# Shaping a nanobody against a cupin domain

Our target was a Cupin type-2 domain-containing protein from Alphaproteobacteria.

Target sequence: MIKHFPEVQADPGVTRQVLSDSPDLMVVAFRFQAEGAEGKLHKHPHVQSTYVESGHFVFSVDGKSFEVSPGESFVIPSNAVHGCKCLEPGILIDTFAPRRDDFLMSNP

Starting nanobody, numbered sequentially along the chain: EVKLVESGGGLVQPGGSLRLSCAASGSNFSEFGFGWYRQTPGKQRDLVADISRGGVTFYGDSVKGRFTISRDNTKNTVYLQMNSLKPEDTAVYYCYGRRKGRPKYWGQGTQVTVSS

Structure prediction before any mutation:
């Protein structure tokens, strides 16, 4: 069964939308609407895999920076400090393990 | 559909400055974002700077405050101004161009050597 989740405002110029979840994992779309929009530096215990569906981004993960293009993917380990900057508007598909329960509770 | 040619590399003393140029030939310069990577033998490449189509910039932590990326759409050229150079900035510098829906385009590289 496909569940439909709302698109929620995240950082300025960025929305998020849960696409699927279970207790063990969650897939989320982060949509960056303009050059210069940022995913602010943060950390969480969930392991994260990020896939670039479209656009172009620079990521910082534990102080190492790299640019990413559509079709590329990488893992952010548990509790690694990370953030990104949008260089071309687009979509990041993030998978979290385990589920980000805070994304279910933050729906207004 | 774009060719990139870097120039401006060379030997410089610590504390010195260099300006790298990346001349782009081909179509639609304004549709491209550009950036610079550098590669030291035996090490992973290091993202130095990126500039978007709209002029949004990014700088690697090790060069922030010392290097400036810019673009001149009338000359189809991207610049990297490198100030306060350190021996650890020694590398081959590669310009890249990126365009929606296409793989990145790469230059051949220009050597920068910072040595006392």
């Amino acid at each position: 069964m496909i569940k439909h989740f709302p698109e929620v405002q995240a950082d300025p110029g960025v929305t998020r939308q849960v696409l699927s979840d279970s207790p063990d994992l969650m897939v989320v779309a982060f949509r960056f609407q303009a050059e210069g929009a940022e995913g602010k530096l943060h950390k969480h215990p969930h392991v994260q895999s990020t896939y670039v569906e479209s656009g172009h981004f620079v990521f910082s993960v534990d102080g190492k920076s790299f640019e990413v293009s559509p079709g590329e993917s990488f893992v952010i380990p548990s509790n690694a400090v990370h953030g990104c900057k949008c260089l071309e508007p687009g979509i990041l598909i993030d998978t979290f393990a385990p589920r980000r329960d805070d994304f279910l509770m933050s729906n207004p | 559909e774009v060719k990139l040619v870097e120039s401006g590399g060379g030997l410089v003393q610590p504390g010195g400055s260099l300006r790298l140029s990346c001349a782009a030939s081909g179509s639609n310069f304004s549709e491209f974002g550009f950036g610079w990577y550098r590669q030291t033998p035996g090490k992973q490449r290091d993202l130095v700077a990126d500039i978007s189509r709209g002029g949004v910039t990014f700088y690697g932590d090790s060069v922030k405050g010392r290097f400036t990326i810019s673009r001149d759409n009338t000359k189809n050229t991207v610049y990297l101004q490198m100030n306060s150079l350190k021996p650890e900035d020694t590398a081959v510098y590669y310009c890249y161009g990126r365009r929606k829906g296409r793989p990145k385009y790469w230059g051949q590289g220009t050597q920068v050597t910072v040595s006392s």

Every structure and outcome here came from a model's prediction, and none from an experiment.

## CDR3 and CDR1 facing the target's Glu67 and His56

Let us begin in the binder's CDR3 with Tyr96→Met, which was predicted to weaken binding. The tyrosine ring had rested against the target's Glu67, whereas methionine hardly reached it. The binder's Tyr37 and Lys104 also lost their packing against that glutamate, so the ring may have supported a whole cluster of contacts. The starting design remained the parent sequence.

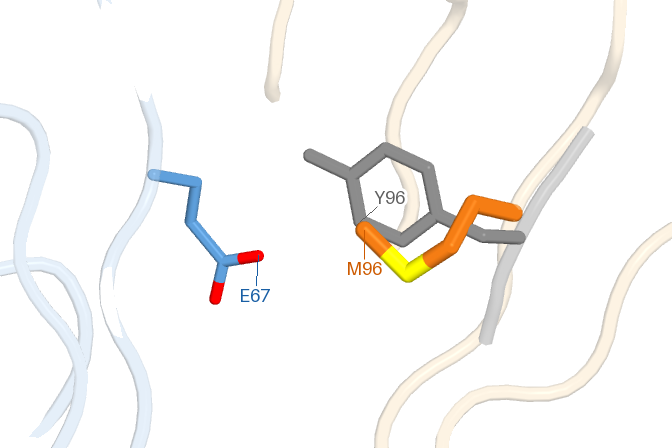
Tyr96→Met beside the target's Glu67, with the old side chain in gray, the new one in orange and target residues in blue. The close-ups each come from a single predicted structure, whose polar contacts are dashed; the text goes by what most predictions agree on, which may be fewer bonds.

Lys104→Arg, also in CDR3, was predicted to strengthen binding. Lysine had lain against the target's Glu67, forming a salt bridge with it and a hydrogen bond with Ser69. Arginine kept all of that and added a salt bridge to the target's Glu72. Its broad, positively charged end probably suited this acidic patch, and the candidate became the parent sequence.

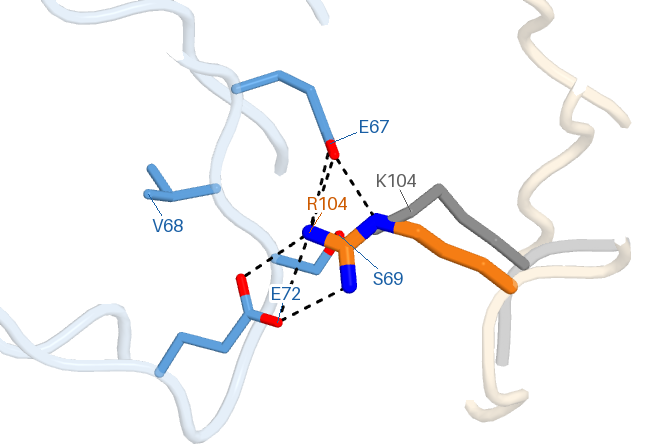
Lys104→Arg with the target's Glu67, Val68, Ser69 and Glu72.

Over in CDR1, Gly33→Pro was expected to help. Glycine had made no consistent contact, but proline settled against the target's His56. The binder's Asp50 also gained packing and a hydrogen bond there, and its Asp46 formed a salt bridge with the target's Lys64. These gains apparently outweighed the hydrogen bonds lost, from the binder's Ser52 and Gly54 to the target's Glu35 and from its Arg98 to His56. Pro33 joined Arg104 in the parent sequence.

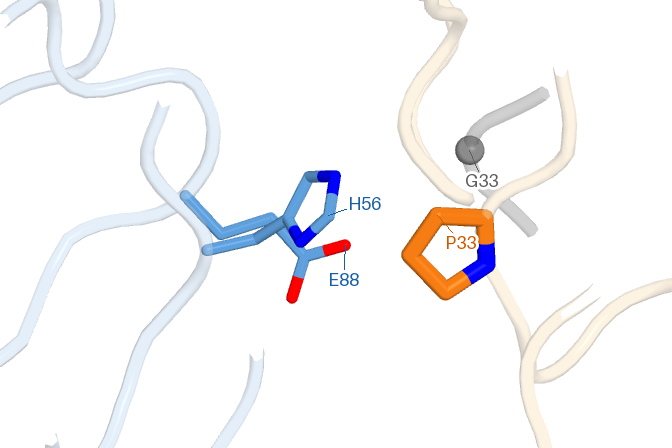
Gly33→Pro with the target's His56 and Glu88.

## Rings along the target's strands

Back in CDR3, Tyr96→Phe left predicted binding about the same. Phenylalanine lay against the target's Glu67 just as tyrosine had, suggesting that the ring mattered more than its hydroxyl. The parent sequence kept Tyr96.

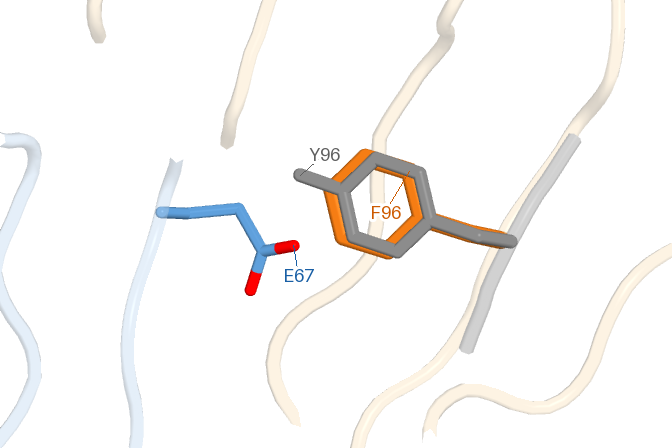
Tyr96→Phe beside the target's Glu67.

The candidate carrying Phe58→Leu, in CDR2, was predicted to bind far worse. Phenylalanine had covered the target's Val58, Ser65 and Leu87, a largely nonpolar patch. With leucine, the nanobody could not be placed reliably, so there were no new contacts to read. A smaller, branched side chain may have been a poor replacement for a flat ring, even though both were hydrophobic.

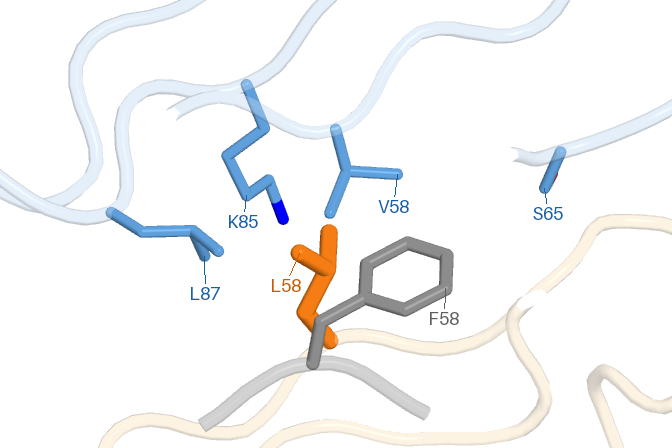
Phe58→Leu with the target's Val58, Ser65, Lys85 and Leu87.

In CDR1, Pro33→Tyr was expected to hurt. Tyrosine still touched the target's His56 and even added packing and a hydrogen bond with Glu88. But look at the rest of the binder: despite new hydrogen bonds to the backbone of the target's Ser65, Asp46 lost its salt bridge to Lys64, and Asp50 its packing against His56. The larger ring may have shifted the fit, and proline stayed.

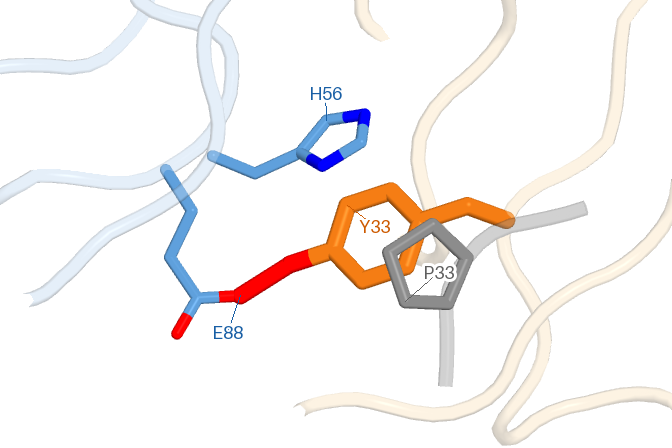
Pro33→Tyr with the target's His56 and Glu88.

Another CDR3 substitution, Tyr96→Asp, was predicted to weaken binding greatly. No dependable arrangement of the complex emerged. Where a ring had met the target's Glu67, there would now have been a short, negative side chain, so lost packing and charge repulsion were both plausible causes.

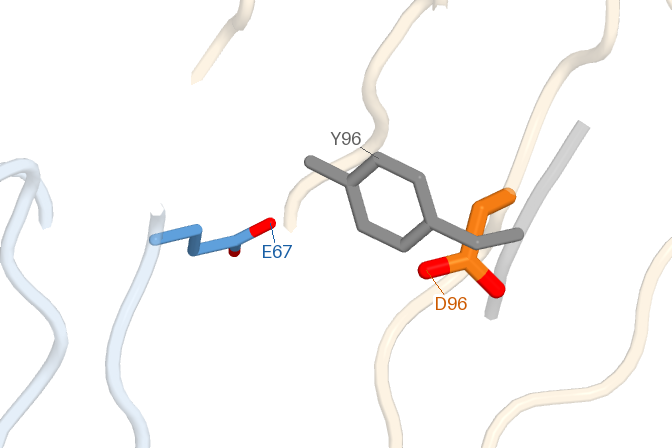
Tyr96→Asp beside the target's Glu67.

Thr57→Asp/Tyr96→Trp changed CDR2 and CDR3 together, and this candidate was predicted to bind much worse. In the parent sequence, Thr57 had made a backbone hydrogen bond with the target's Lys85, while Tyr96 met Glu67. The variant had no trustworthy binding position. Tryptophan's bulk or aspartate's charge could have been responsible, but the pair did not let us separate them.

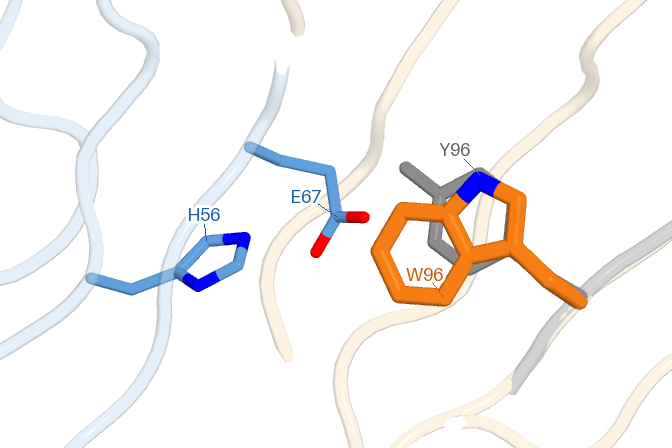
Tyr96→Trp, with the variant laid onto the earlier design's pose, near the target's His56 and Glu67.

With Phe58→Tyr in CDR2, predicted binding was essentially unchanged. The ring still covered the target's Val58 and Leu87, and it now offered a hydrogen bond to Ser65, while the binder's Thr57 lost its backbone bond to Lys85. Set beside the leucine result, this pointed to a preference for an aromatic side chain. Phe58 remained in the parent sequence.

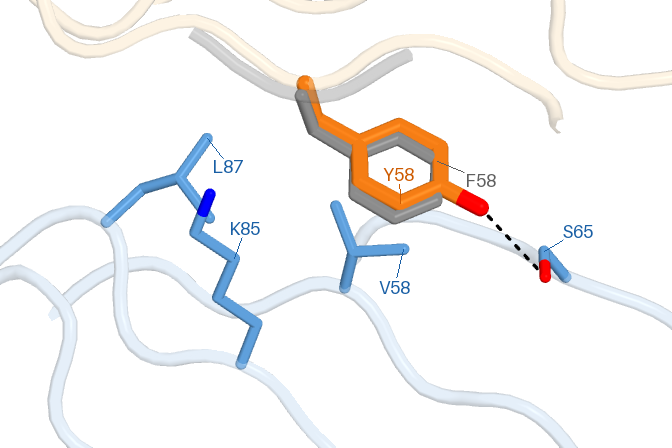
Phe58→Tyr with the target's Val58, Ser65, Lys85 and Leu87.

## Around the target's His56, Leu87 and Glu88

Now consider Ser52→His in CDR2, which was expected to hurt badly. Like serine, histidine touched the target's Leu87 and Glu88, and it added a hydrogen bond to Glu88. Next door, however, the binder's Arg53 lost its packing and backbone hydrogen bond with that same glutamate. The larger residue may have made its own contact at its neighbour's expense.

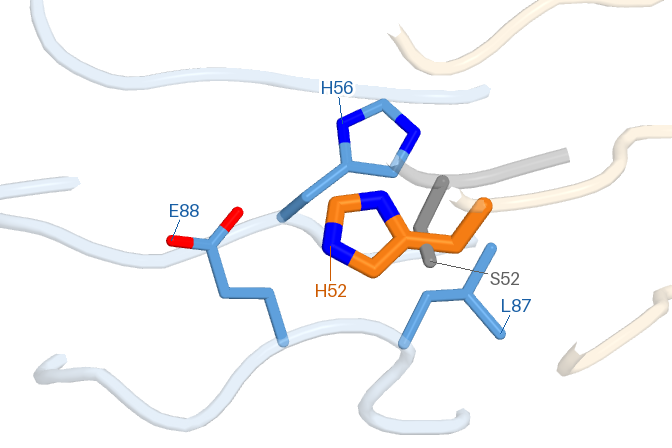
Ser52→His with the target's His56, Leu87 and Glu88.

The CDR3 substitution Arg98→Trp was predicted to weaken binding. Arginine had formed salt bridges with the target's Glu67 and Glu72. Tryptophan instead spread across His56, Ser69, Pro70 and Glu88 of the target and hydrogen-bonded to Ser69, while the binder's Asp46 lost its salt bridge to Lys64. Broader contact apparently could not make up for the missing charge pairs.

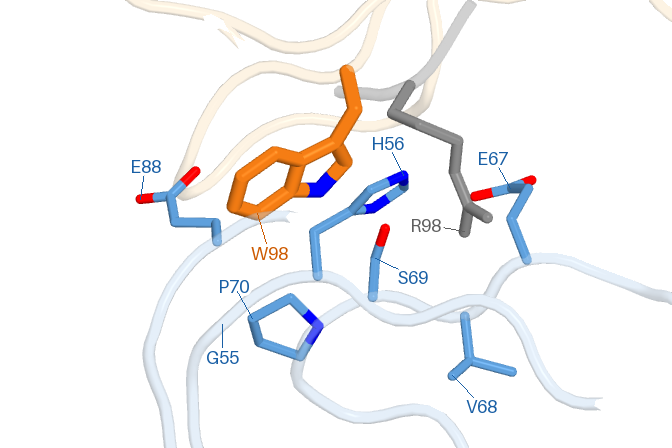
Arg98→Trp among target residues including His56, Glu67, Ser69, Pro70 and Glu88.

A candidate with Asp50→Glu/Thr57→Glu, both in CDR2, was predicted to bind far worse. Locally, little changed. Glu50 kept the contacts with the target's His56 and Leu87 and stayed near the like charge of Glu67, though it no longer packed there, and Glu57 kept the backbone bond to Lys85. Elsewhere, the binder lost its salt bridge to Lys64 and part of its hold on Glu88. Extra length and negative charge may have suited this acidic surface poorly, but neither substitution could be blamed alone.

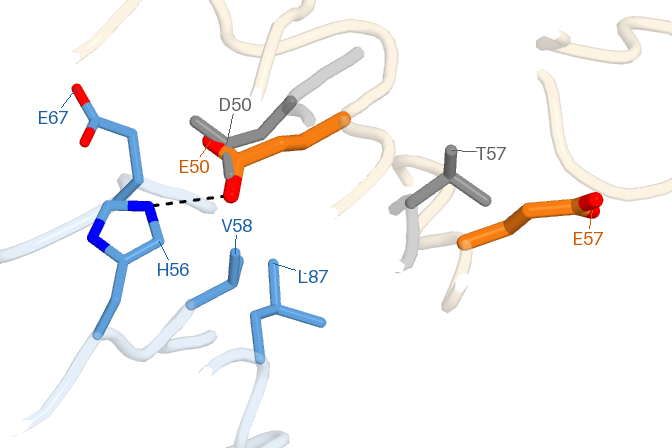
Asp50→Glu/Thr57→Glu with the target's His56, Val58, Glu67 and Leu87.

In the same loop, Arg53→Tyr was expected to hurt. Arginine had met the target's Glu88 through packing, a salt bridge and a backbone hydrogen bond, and tyrosine retained only the backbone bond. Those contacts alone did not establish the cause, and a rigid, bulky ring may simply have been awkward here.

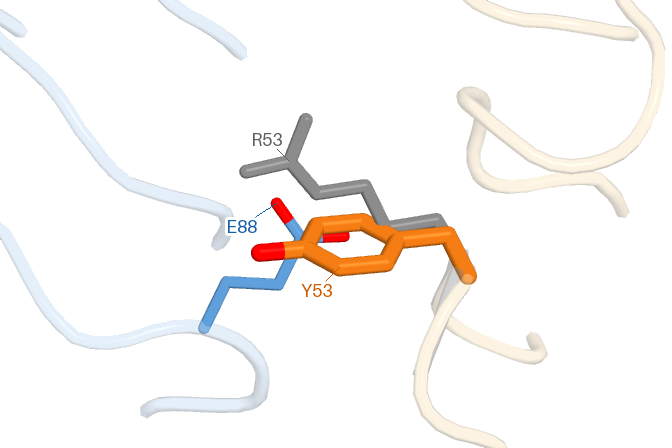
Arg53→Tyr beside the target's Glu88.

Arg53→Ser, at the same position, made little difference to predicted binding. Serine also gave up the packing and salt bridge with the target's Glu88, but it kept the backbone bond and added a hydrogen bond of its own. So a small polar partner seemed able to stand in for the charge. The parent sequence kept Arg53.

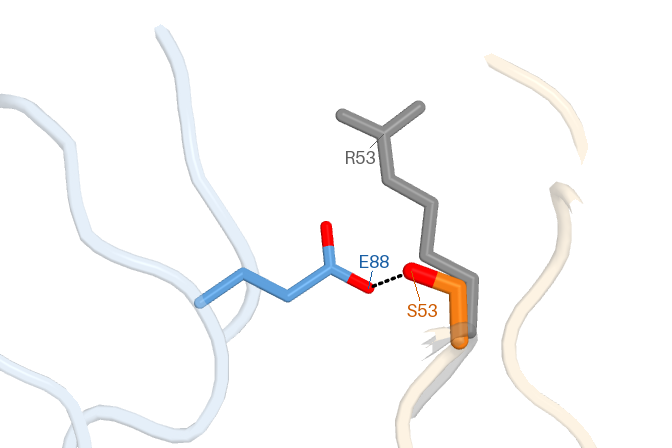
Arg53→Ser beside the target's Glu88.

## The target's Pro70 loop and neighbouring strands

Phe58→Trp/Gly101→Tyr, spanning CDR2 and CDR3, was predicted to strengthen binding. Tryptophan covered the target's Val58, Ser65 and Leu87, as phenylalanine had, and extended to Lys85. Where Gly101 had made no lasting contact, tyrosine lay against the target's Pro70 and Gly71, with a hydrogen bond between its backbone and that of Pro70. The binder's Lys100 also reached Pro70, and its Arg98 gained packing against Glu67. Either substitution, or both, could have supplied the benefit, and both entered the parent sequence.

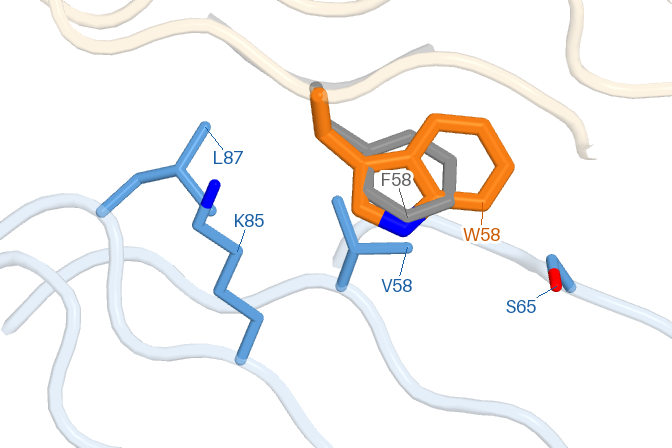
Phe58→Trp with the target's Val58, Ser65, Lys85 and Leu87.

Within CDR3, Tyr101→Leu/Arg104→Phe gave a candidate that was predicted to bind much worse. Tyr101 had held the target's Pro70 loop, and Arg104 had engaged Glu67 through packing, a salt bridge and a hydrogen bond to its backbone. The new complex could not be modelled with confidence. Removing a positive charge from the acidic patch was a plausible cause, although the lost tyrosine may also have mattered. Neither substitution was kept.

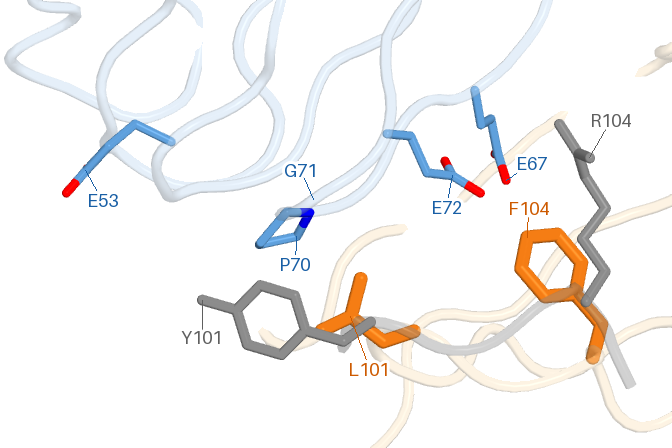
Tyr101→Leu/Arg104→Phe with the target's Glu53, Glu67, Pro70, Gly71 and Glu72.

## The whole interface

The best design overall carried Gly33→Pro/Phe58→Trp/Gly101→Tyr/Lys104→Arg. It was predicted to bind far better than the starting nanobody, with a confidently modelled interface.

Final sequence: EVKLVESGGGLVQPGGSLRLSCAASGSNFSEFPFGWYRQTPGKQRDLVADISRGGVTWYGDSVKGRFTISRDNTKNTVYLQMNSLKPEDTAVYYCYGRRKYRPRYWGQGTQVTVSS

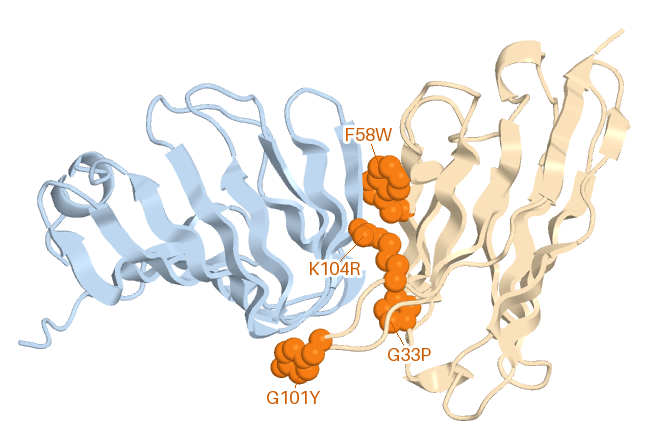
The final complex, with the target in pale blue, the binder in pale orange and side chains that differ from the start as orange spheres.

So what did this target want from a binder? The predictions favored aromatic rings on its strands: one at binder position 58, over the target's Val58 and Leu87, and tyrosine or phenylalanine at 96, against Glu67. They favored arginines at binder positions 98 and 104, facing the acidic patch of Glu67 and Glu72.

Around that core, they preferred compact binder residues, proline at 33 and serine at 52, with arginine or serine at 53 as a partner for the target's Glu88. Tyr101 extended the interface to the target's Pro70 loop, though its predicted benefit was never separated from that of Trp58. The framework's Tyr37 and Leu47 also made contact but were never varied.

The predictions argued against removing the rings at 58 and 96, trading the interface arginines for aromatics, adding bulk at 33 or 52, and probably bringing more negative charge to this surface. Above all, they favored new contacts that left the binder's main anchors in place.